Designing a nanobody against bacterial CutA

The target is the bacterial divalent-cation tolerance protein CutA, and the binder is a single-domain antibody, or nanobody. Every structure and binding outcome described here is computed, not measured.

Target sequence: MSHSTRMLFCTCGDEQEASALAHYLIEEKLAACVNIIPKVQSVYEWNGKVESDTELLLIIKTSKLKLQSLKDAIKQKHSYDSPELISFKIDDGLPEYLSWIEAQTK

Starting nanobody: QVQLVESGGGLVQPGGSLRLSCAASGFTISKHAMTWVRQAPGKGPEWIAVITPGGWEYRTDSTKGRFTISRDNAKNTLYLQMTSLKPEDTALYYCAKGAFRPHWFHYRGPGTQVTVSS

Co-folded model of the target and the binder:
């Protein structure tokens, strides 16, 4: 049985932005729930150097039906020109919770 | 060729106002996140405000809501309205086209100097 629920990771550099994005996604029914992890350390290479920054992580729960609209919204609303937004299928979970995700994103 | 050219800086008394402009060429500003950044002598760059392709605005807390970003898409120009200026706002102000992570900008202008002094 395939589930139609998705989990996405999205990072932001600013707390006001993370909150604004999360609320927008919920209000527009593009996501059922967004967890905001307020402090993550991001380590990456830029211009030949390893950089380290503090960011916020959004963990977004949504349905396959809304996935493209969610990606479009993030591209339009996010302060980064090429933000991190990656998607994972939710393989399994408590049935009532997965059904709730689908119901909230119809 | 991407170019960003800032203007509108100058010497202003505390409490004064300035409007900075950033004329962009070689790309369409409404399709990108556009940012104002300032840098005081001997300090690292400080992100001030961002306007997204969808028109959302984000502002740094350090300016206490005194600075507002906007754009005129027909003129391909970005603006920063500055009010209630303080001596600590003295810096080189420049605009930038987006960032890959989190404060790195691919393109920026040479900047315009703002000096707030009695």
């Amino acid at each position: 049985m395939s589930h139609s629920t998705r989990m996405l990771f999205c990072t932001c550099g600013d707390e006001q932005e993370a909150s604004a994005l999360a609320h927008y996604l919920i209000e527009e029914k593009l996501a059922a729930c967004v967890n905001i992890i307020p402090k993550v350390q991001s380590v990456y290479e830029w211009n030949g150097k390893v950089e380290s920054d503090t960011e916020l992580l959004l963990i977004i729960k949504t349905s396959k039906l809304k996935l493209q609209s969610l990606k479009d919204a993030i591209k339009q609303k996010h302060s980064y020109d090429s933000p991190e937004l990656i998607s994972f299928k939710i393989d399994d979970g408590l049935p009532e919770y997965l059904s709730w995700i689908e119901a909230q994103t119809k | 060729q991407v170019q960003l050219v800032e203007s509108g800086g100058g010497l202003v008394q505390p409490g004064g106002s300035l409007r900075l402009s950033c004329a962009a060429s070689g790309f369409t500003i409404s399709k990108h996140a556009m940012t104002w950044v300032r840098q005081a002598p001997g300090k690292g760059p400080e992100w001030i405000a961002v306007i997204t392709p969808g028109g959302w605005e984000y502002r740094t807390d350090s300016t206490k809501g005194r600075f507002t970003i906007s754009r005129d898409n027909a003129k391909n120009t970005l603006y920063l309205q500055m009010t209630s200026l303080k001596p600590e706002d003295t810096a080189l102000y420049y605009c930038a086209k987006g960032a890959f992570r989190p404060h790195w900008f691919h393109y920026r202008g040479p900047g315009t100097q703002v000096t707030v002094s009695s």

Residues are numbered sequentially along each chain, not by an antibody scheme. The site on CutA spans a helical patch including Glu17, Ala20, Gln76 and Lys77, loops around Asp14 and from His78 to Ser82, and strands carrying aromatic Tyr44 and Trp46 beside acidic Glu51, Asp53 and Glu55. Of the nanobody's binding loops, CDR1 starts against the target's Ser79 and Asp81, CDR2 mainly against the helices, and CDR3 mainly against the strands.

Can p.Tyr58Asp be regarded as beneficial, given that this CDR2 tyrosine rests on target Glu17 and Ser79 and hydrogen-bonds to the Lys77 backbone? No, it is predicted to be severely detrimental. The variant cannot be placed reliably on CutA. Aspartate is probably too short to replace those contacts, and it would bring a negative charge near target Glu17.

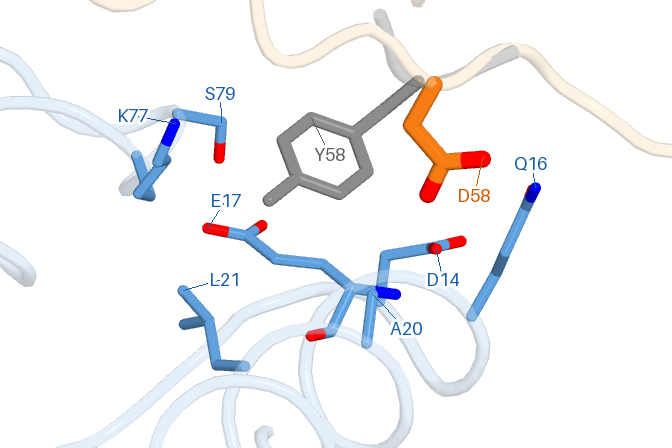
The p.Tyr58Asp variant is laid onto the earlier pose, with the old side chain gray, the new one orange and target residues, including Glu17, Lys77 and Ser79, blue. Here and below, any dashes link polar atoms that lie close in one sampled model; only those that persist from model to model count as bonds in the text.

In CDR2, Arg59 grazes target Gln16, while in CDR3, Arg101 lies against target Tyr44 and forms salt bridges with Glu55 and Glu84. Does p.Arg59Lys + p.Arg101Ser weaken or strengthen binding? It weakens predicted binding, and no dependable complex emerges. Losing the salt bridges seems a likelier cause than the conservative swap at position 59, but the pair does not separate them.

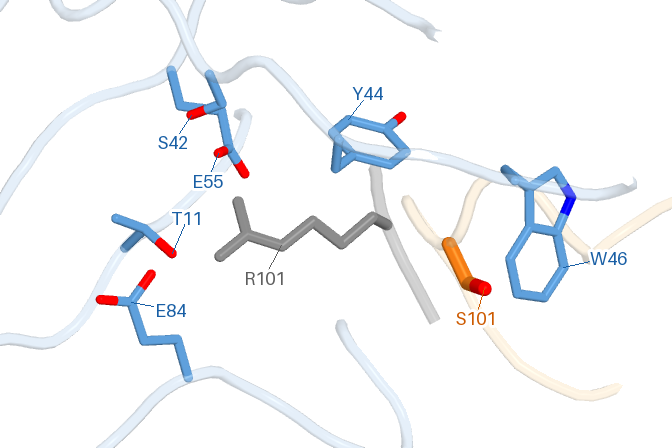
The p.Arg101Ser mutation is laid onto the earlier pose near target Tyr44, Glu55 and Glu84.

If we introduce p.Trp104Tyr, replacing a CDR3 ring that leans on target Trp46 and Glu51, should we expect the binder to improve? Yes, improvement is expected, and this variant becomes the running best. Tyrosine keeps those contacts, reaches target Tyr44 and hydrogen-bonds to Glu51. A ring with a polar tip appears to suit this aromatic, acidic surface, even though binder Arg101 gives up its bridge to target Glu84.

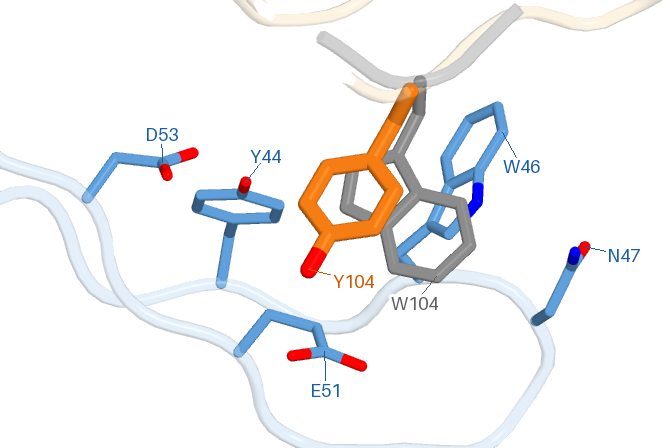
The p.Trp104Tyr mutation is shown with target Tyr44, Trp46 and Glu51.

Binder Arg101 still touches target Tyr44 and pairs with Glu55. Could p.Arg101Ile cost the binder some of its grip? Yes, the modelled grip loosens greatly. Isoleucine meets target Gly13, Asp53 and Glu55, the nanobody shifts, and binder Thr52 loses its hydrogen bond to target Gln76. A hydrocarbon side chain is probably a poor substitute for a positive charge among these acids.

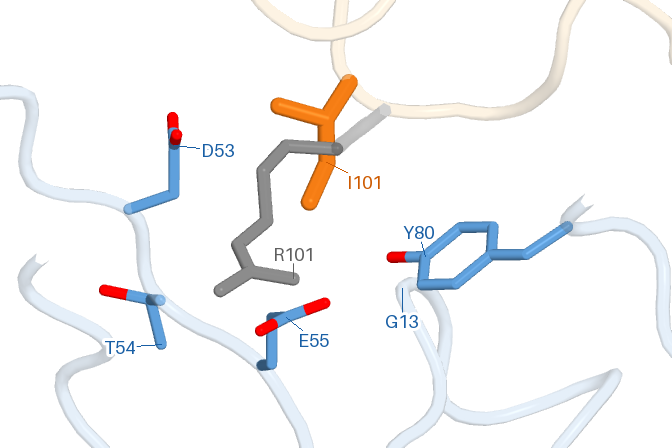
For p.Arg101Ile, the old binder is laid onto the new pose beside target Gly13, Asp53 and Glu55.

Binder Tyr104 sits against target Tyr44 and Trp46 and hydrogen-bonds to Glu51. If we make p.Tyr104Arg, do we lose affinity? No, predicted affinity rises, and the mutation is carried forward. Arginine keeps the same neighbours, hydrogen-bonds to target Tyr44 and forms salt bridges with Glu51 and Asp53. The backbone of binder Ala33 also gains a hydrogen bond to target Asp81. Arginine probably succeeds because it can lie along the rings while complementing the acids.

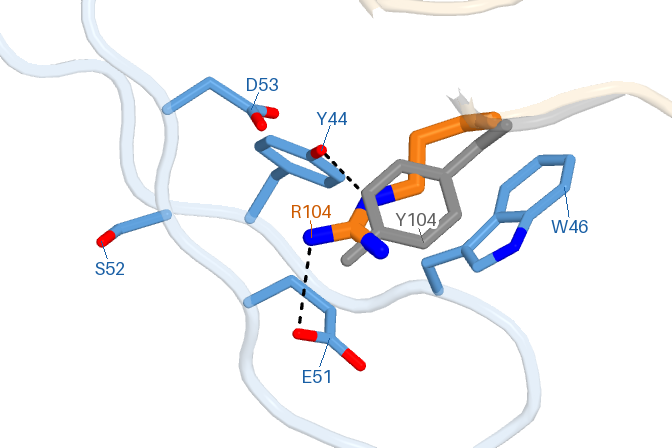
The p.Tyr104Arg mutation is shown among target Tyr44, Trp46, Glu51 and Asp53.

Binder Tyr58 touches target Glu17 and Ser79 and bonds to the Lys77 backbone, whereas Phe105 in CDR3 only brushes target Trp46. Can p.Tyr58Phe + p.Phe105Met be regarded as beneficial? No, the pair is computed to be highly detrimental. Phe58 settles against target Gln16, Glu17 and Ala20 without the backbone bond, and Met105 finds no lasting partner. The missing hydroxyl is a plausible cause, consistent with the aspartate variant, though methionine may contribute.

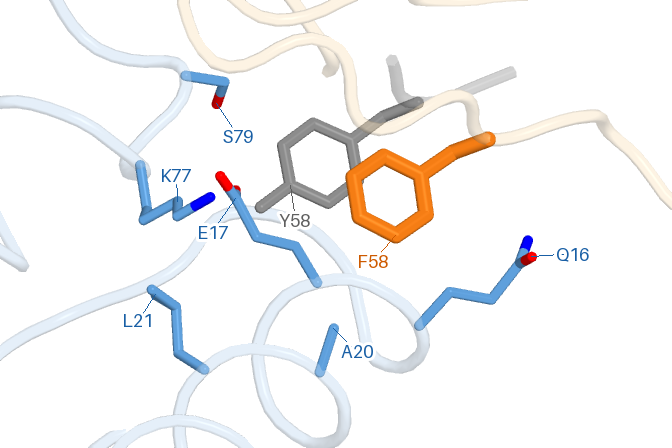
The p.Tyr58Phe mutation is shown near target Gln16, Glu17, Ala20 and Lys77.

Does p.Arg101Gly, which removes the side chain touching target Tyr44 and pairing with Glu55, weaken or strengthen binding? It sharply weakens predicted binding. Glycine makes only glancing contact with target Tyr80, and binder Ala99 loses its hold on target Tyr80 and Asp81. With the serine and isoleucine variants, this suggests that position 101 needs arginine's reach and charge.

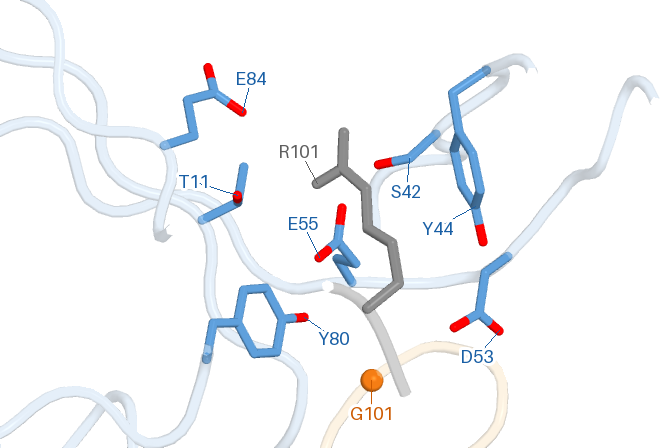
The p.Arg101Gly mutation is shown with target Tyr44, Glu55 and Tyr80.

Ala99 in CDR3 rests on target Tyr80 and makes a backbone-to-backbone hydrogen bond with Asp81. Should we expect p.Ala99Gly to improve the binder? No, expect a steep decline. Glycine bonds to the backbone of target Ser79 instead, and binder His32, Ala33 and Val50 lose contacts with the same target loop. Added flexibility may let CDR3 slip out of alignment.

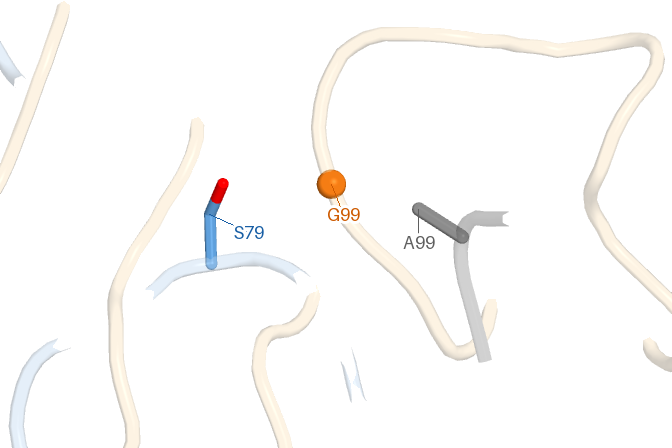
For p.Ala99Gly, the old binder is laid onto the new pose beside target Ser79.

Thr52 in CDR2 hydrogen-bonds to the backbone of target Gln76 and touches Lys77. Could p.Thr52Gln cost the binder some grip? Yes, the predicted grip loosens markedly. Glutamine bonds instead to the backbone of target Lys77 and His78, while binder His32 parts from target Asp81 and binder Ala33 from target Ser79. The longer side chain seems to find its partners at the expense of CDR1.

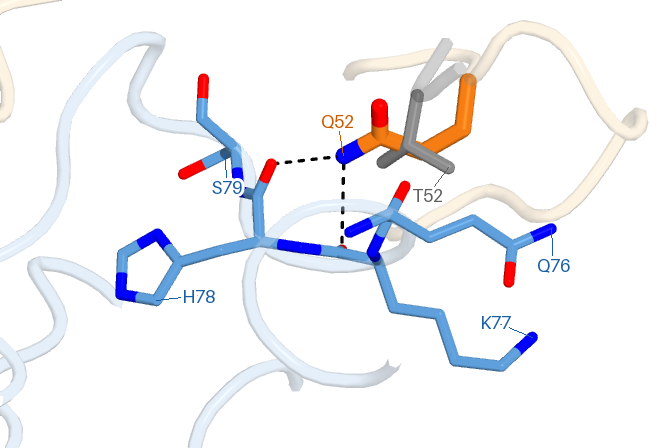
The p.Thr52Gln mutation is shown against target Gln76, Lys77, His78 and Ser79.

If we make p.Thr52Ile, replacing the same threonine beside target Gln76 and Lys77, do we lose affinity? Yes, computed affinity falls a long way. Isoleucine touches target Lys77 and Ser79 but has no hydroxyl to offer, the nanobody changes position, and CDR1 loses hydrogen bonds to target Asp81. Both replacements suggest that this spot calls for something small and polar.

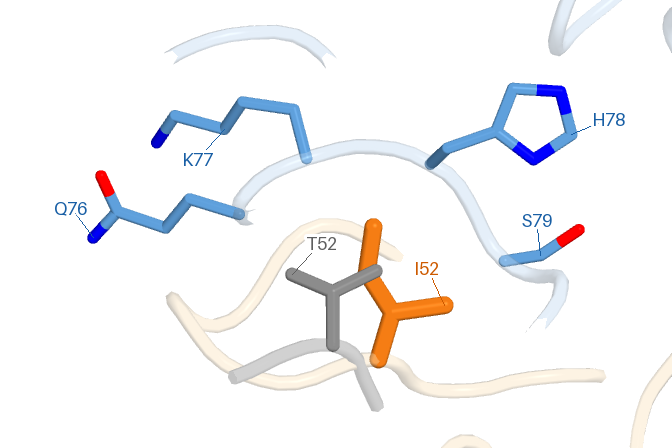
The p.Thr52Ile mutation is shown against target Gln76, Lys77, His78 and Ser79.

In CDR3, Phe100 lies against target Tyr44 and Trp46, and His106 against target Trp46. Can p.Phe100Leu + p.His106Met be regarded as beneficial? No, it is predicted to be detrimental. Leu100 contacts target Trp46 and Ser82 but no longer Tyr44, and Met106 hardly reaches target Trp46. Rings may fit this aromatic patch better, although neither mutation is tested alone.

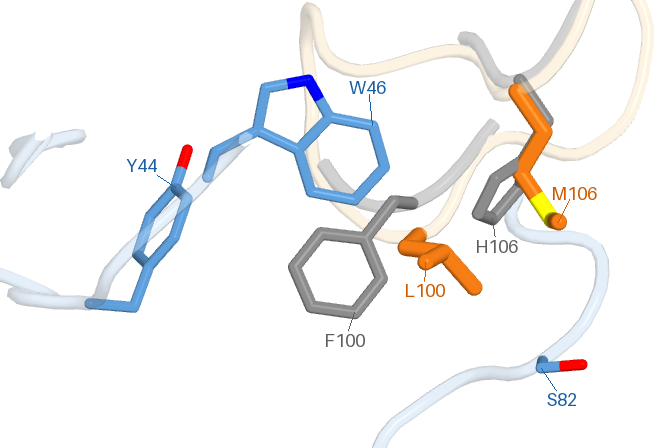
The p.Phe100Leu + p.His106Met pair is shown with target Tyr44, Trp46 and Ser82.

Ala33 in CDR1 nestles against target Ser79 and bonds through its backbone to Asp81, while binder His106 touches target Trp46. Does p.Ala33Phe + p.His106Tyr weaken or strengthen binding? It greatly weakens predicted binding, leaving no trustworthy bound arrangement. Phenylalanine may be too bulky for the space alanine fills, but a role for the tyrosine cannot be excluded.

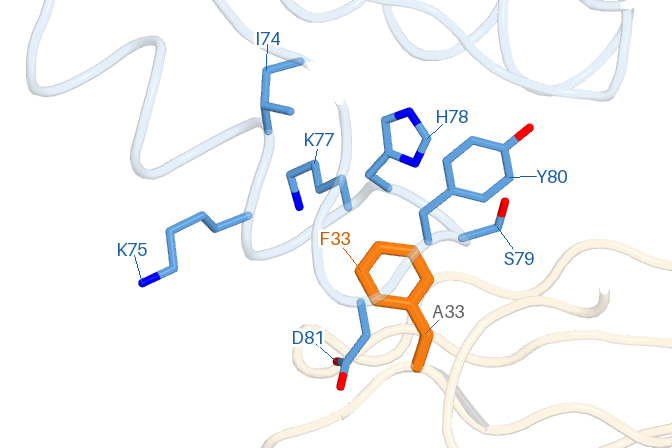
The p.Ala33Phe mutation is laid onto the earlier pose near target Ser79, Tyr80 and Asp81.

If we introduce p.Ala99Val, where alanine touches target Tyr80 and bonds to the Asp81 backbone, should we expect improvement? No, expect a decline. Valine preserves these contacts, but binder Trp47 leaves target Asp14 and binder Pro102 leaves target Asp53. Branching close to the backbone might nudge the loop, though the local contacts do not explain the result.

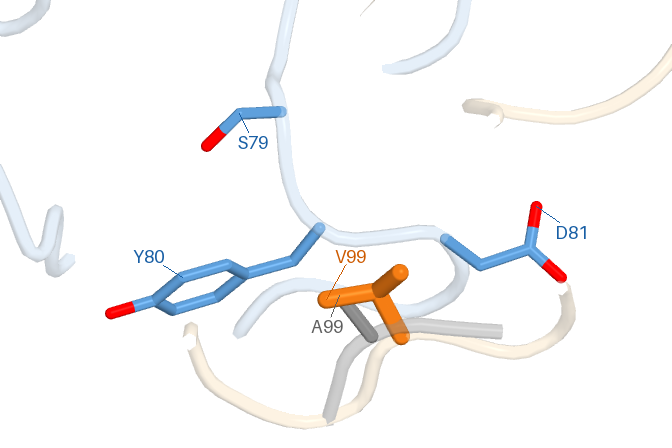
The p.Ala99Val mutation is shown beside target Ser79, Tyr80 and Asp81.

In CDR3, Lys97 forms a salt bridge with target Asp81, and Pro102 rests on target Asp53 and Tyr80. Could p.Lys97Tyr + p.Pro102Arg cost the binder some grip? No, the modelled grip tightens, and both mutations enter the running best. Tyr97 only skims target Asp81, but Arg102 forms a salt bridge with target Asp14, which binder Trp47 no longer touches. The backbones of binder Gly98 and Ala99 gain hydrogen bonds to target Asp81 and Ser82, respectively. The new charge pair and backbone bonds may outweigh the lost bridge, but neither mutation can take the credit alone.

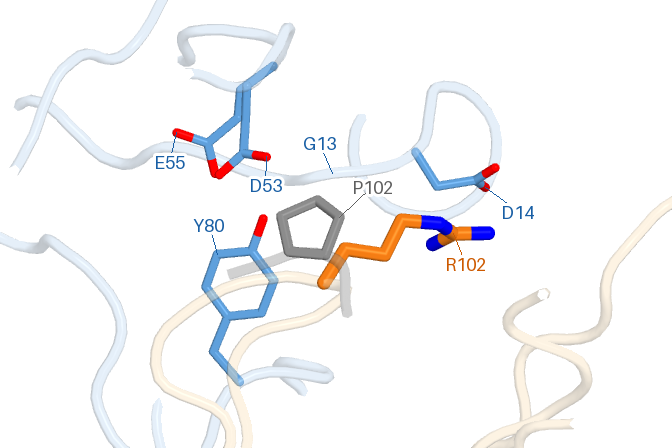
The p.Pro102Arg mutation is shown with target Asp14, Asp53 and Tyr80.

Binder Ala99 now bonds backbone to backbone with target Asp81 and Ser82. If we make p.Ala99His, do we lose affinity? No, predicted affinity stays about level, and the running best keeps alanine. Histidine retains those bonds, adds others to the backbone of target Ser79 and Asp81, and touches Tyr80. Binder Ala33 and Arg101 lose contact with target Ser79 and Tyr80, respectively, which may cancel the gain.

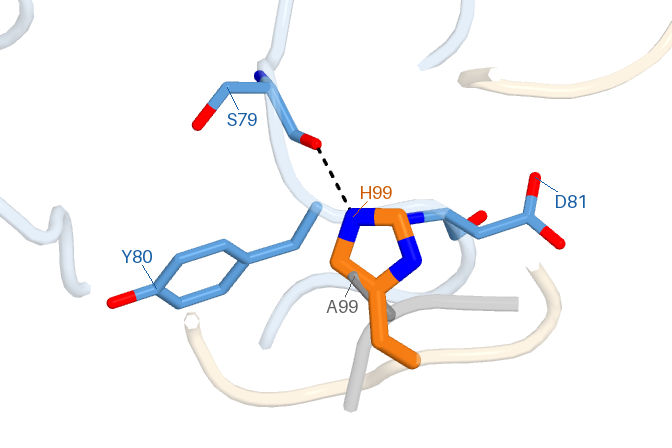
The p.Ala99His mutation is shown beside target Ser79, Tyr80 and Asp81.

Can p.Arg104Gly be regarded as beneficial, when this arginine lies along target Tyr44 and Trp46 and pairs with Glu51 and Asp53? No, it is predicted to be strongly detrimental. Glycine retains just a trace of contact with target Trp46. Binder Arg101 and Arg102 find additional partners, but these apparently cannot replace the packing and charge pairing lost at position 104.

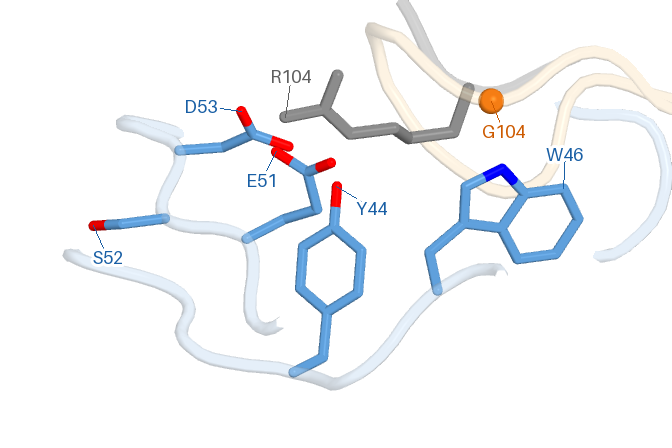
The p.Arg104Gly mutation is shown among target Tyr44, Trp46, Glu51 and Asp53.

With binder Ala99 bonded to the backbone of target Asp81 and Ser82, and binder His106 against target Trp46, does p.Ala99Tyr + p.His106Trp weaken or strengthen binding? It weakens predicted binding by a wide margin. Both new residues keep their predecessors' contacts, so these offer no explanation. The larger rings may strain the loop, but either mutation could be responsible.

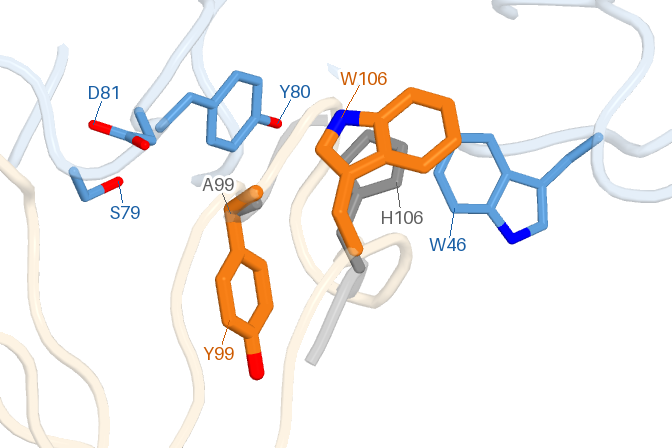
The p.Ala99Tyr + p.His106Trp pair is shown with target Trp46, Tyr80 and Asp81.

The best design overall carries p.Lys97Tyr + p.Pro102Arg + p.Trp104Arg relative to the start. It is predicted to bind far better than the starting nanobody, and its interface is modelled with confidence.

Final nanobody: QVQLVESGGGLVQPGGSLRLSCAASGFTISKHAMTWVRQAPGKGPEWIAVITPGGWEYRTDSTKGRFTISRDNAKNTLYLQMTSLKPEDTALYYCAYGAFRRHRFHYRGPGTQVTVSS

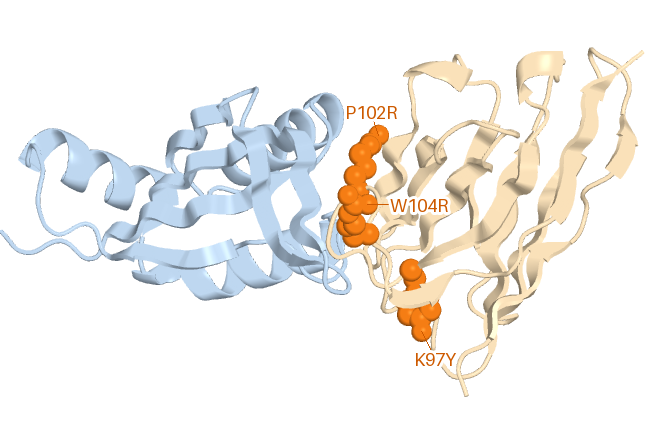
The whole final complex is shown with CutA pale blue, the nanobody pale orange and the side chains that differ from the start as orange spheres.

Against CutA, the predictions favor long, positive CDR3 side chains facing the target's acids: Arg101 for Glu55, Arg104 for Glu51 and Asp53, and Arg102, tested only alongside Tyr97, for Asp14. They also favor keeping binder Phe100 and His106 at the target's Tyr44 and Trp46 patch, though that evidence comes from paired mutations. Binder position 99 holds the target's Asp81 and Ser82 through its backbone, with alanine sufficient and histidine tolerated.

On the helical side, the predictions favor small, polar Thr52 and the hydroxyl-bearing ring of Tyr58 in the binder, both bonded to target backbone. Binder His32, Gly54 and Trp56 also form part of the modelled interface but are untested. The changes to avoid, by these predictions, are stripping arginine from binder positions 101 or 104, enlarging Thr52, replacing Tyr58, placing glycine or valine at 99 and, less certainly, crowding positions 33, 99 or 106 with large rings.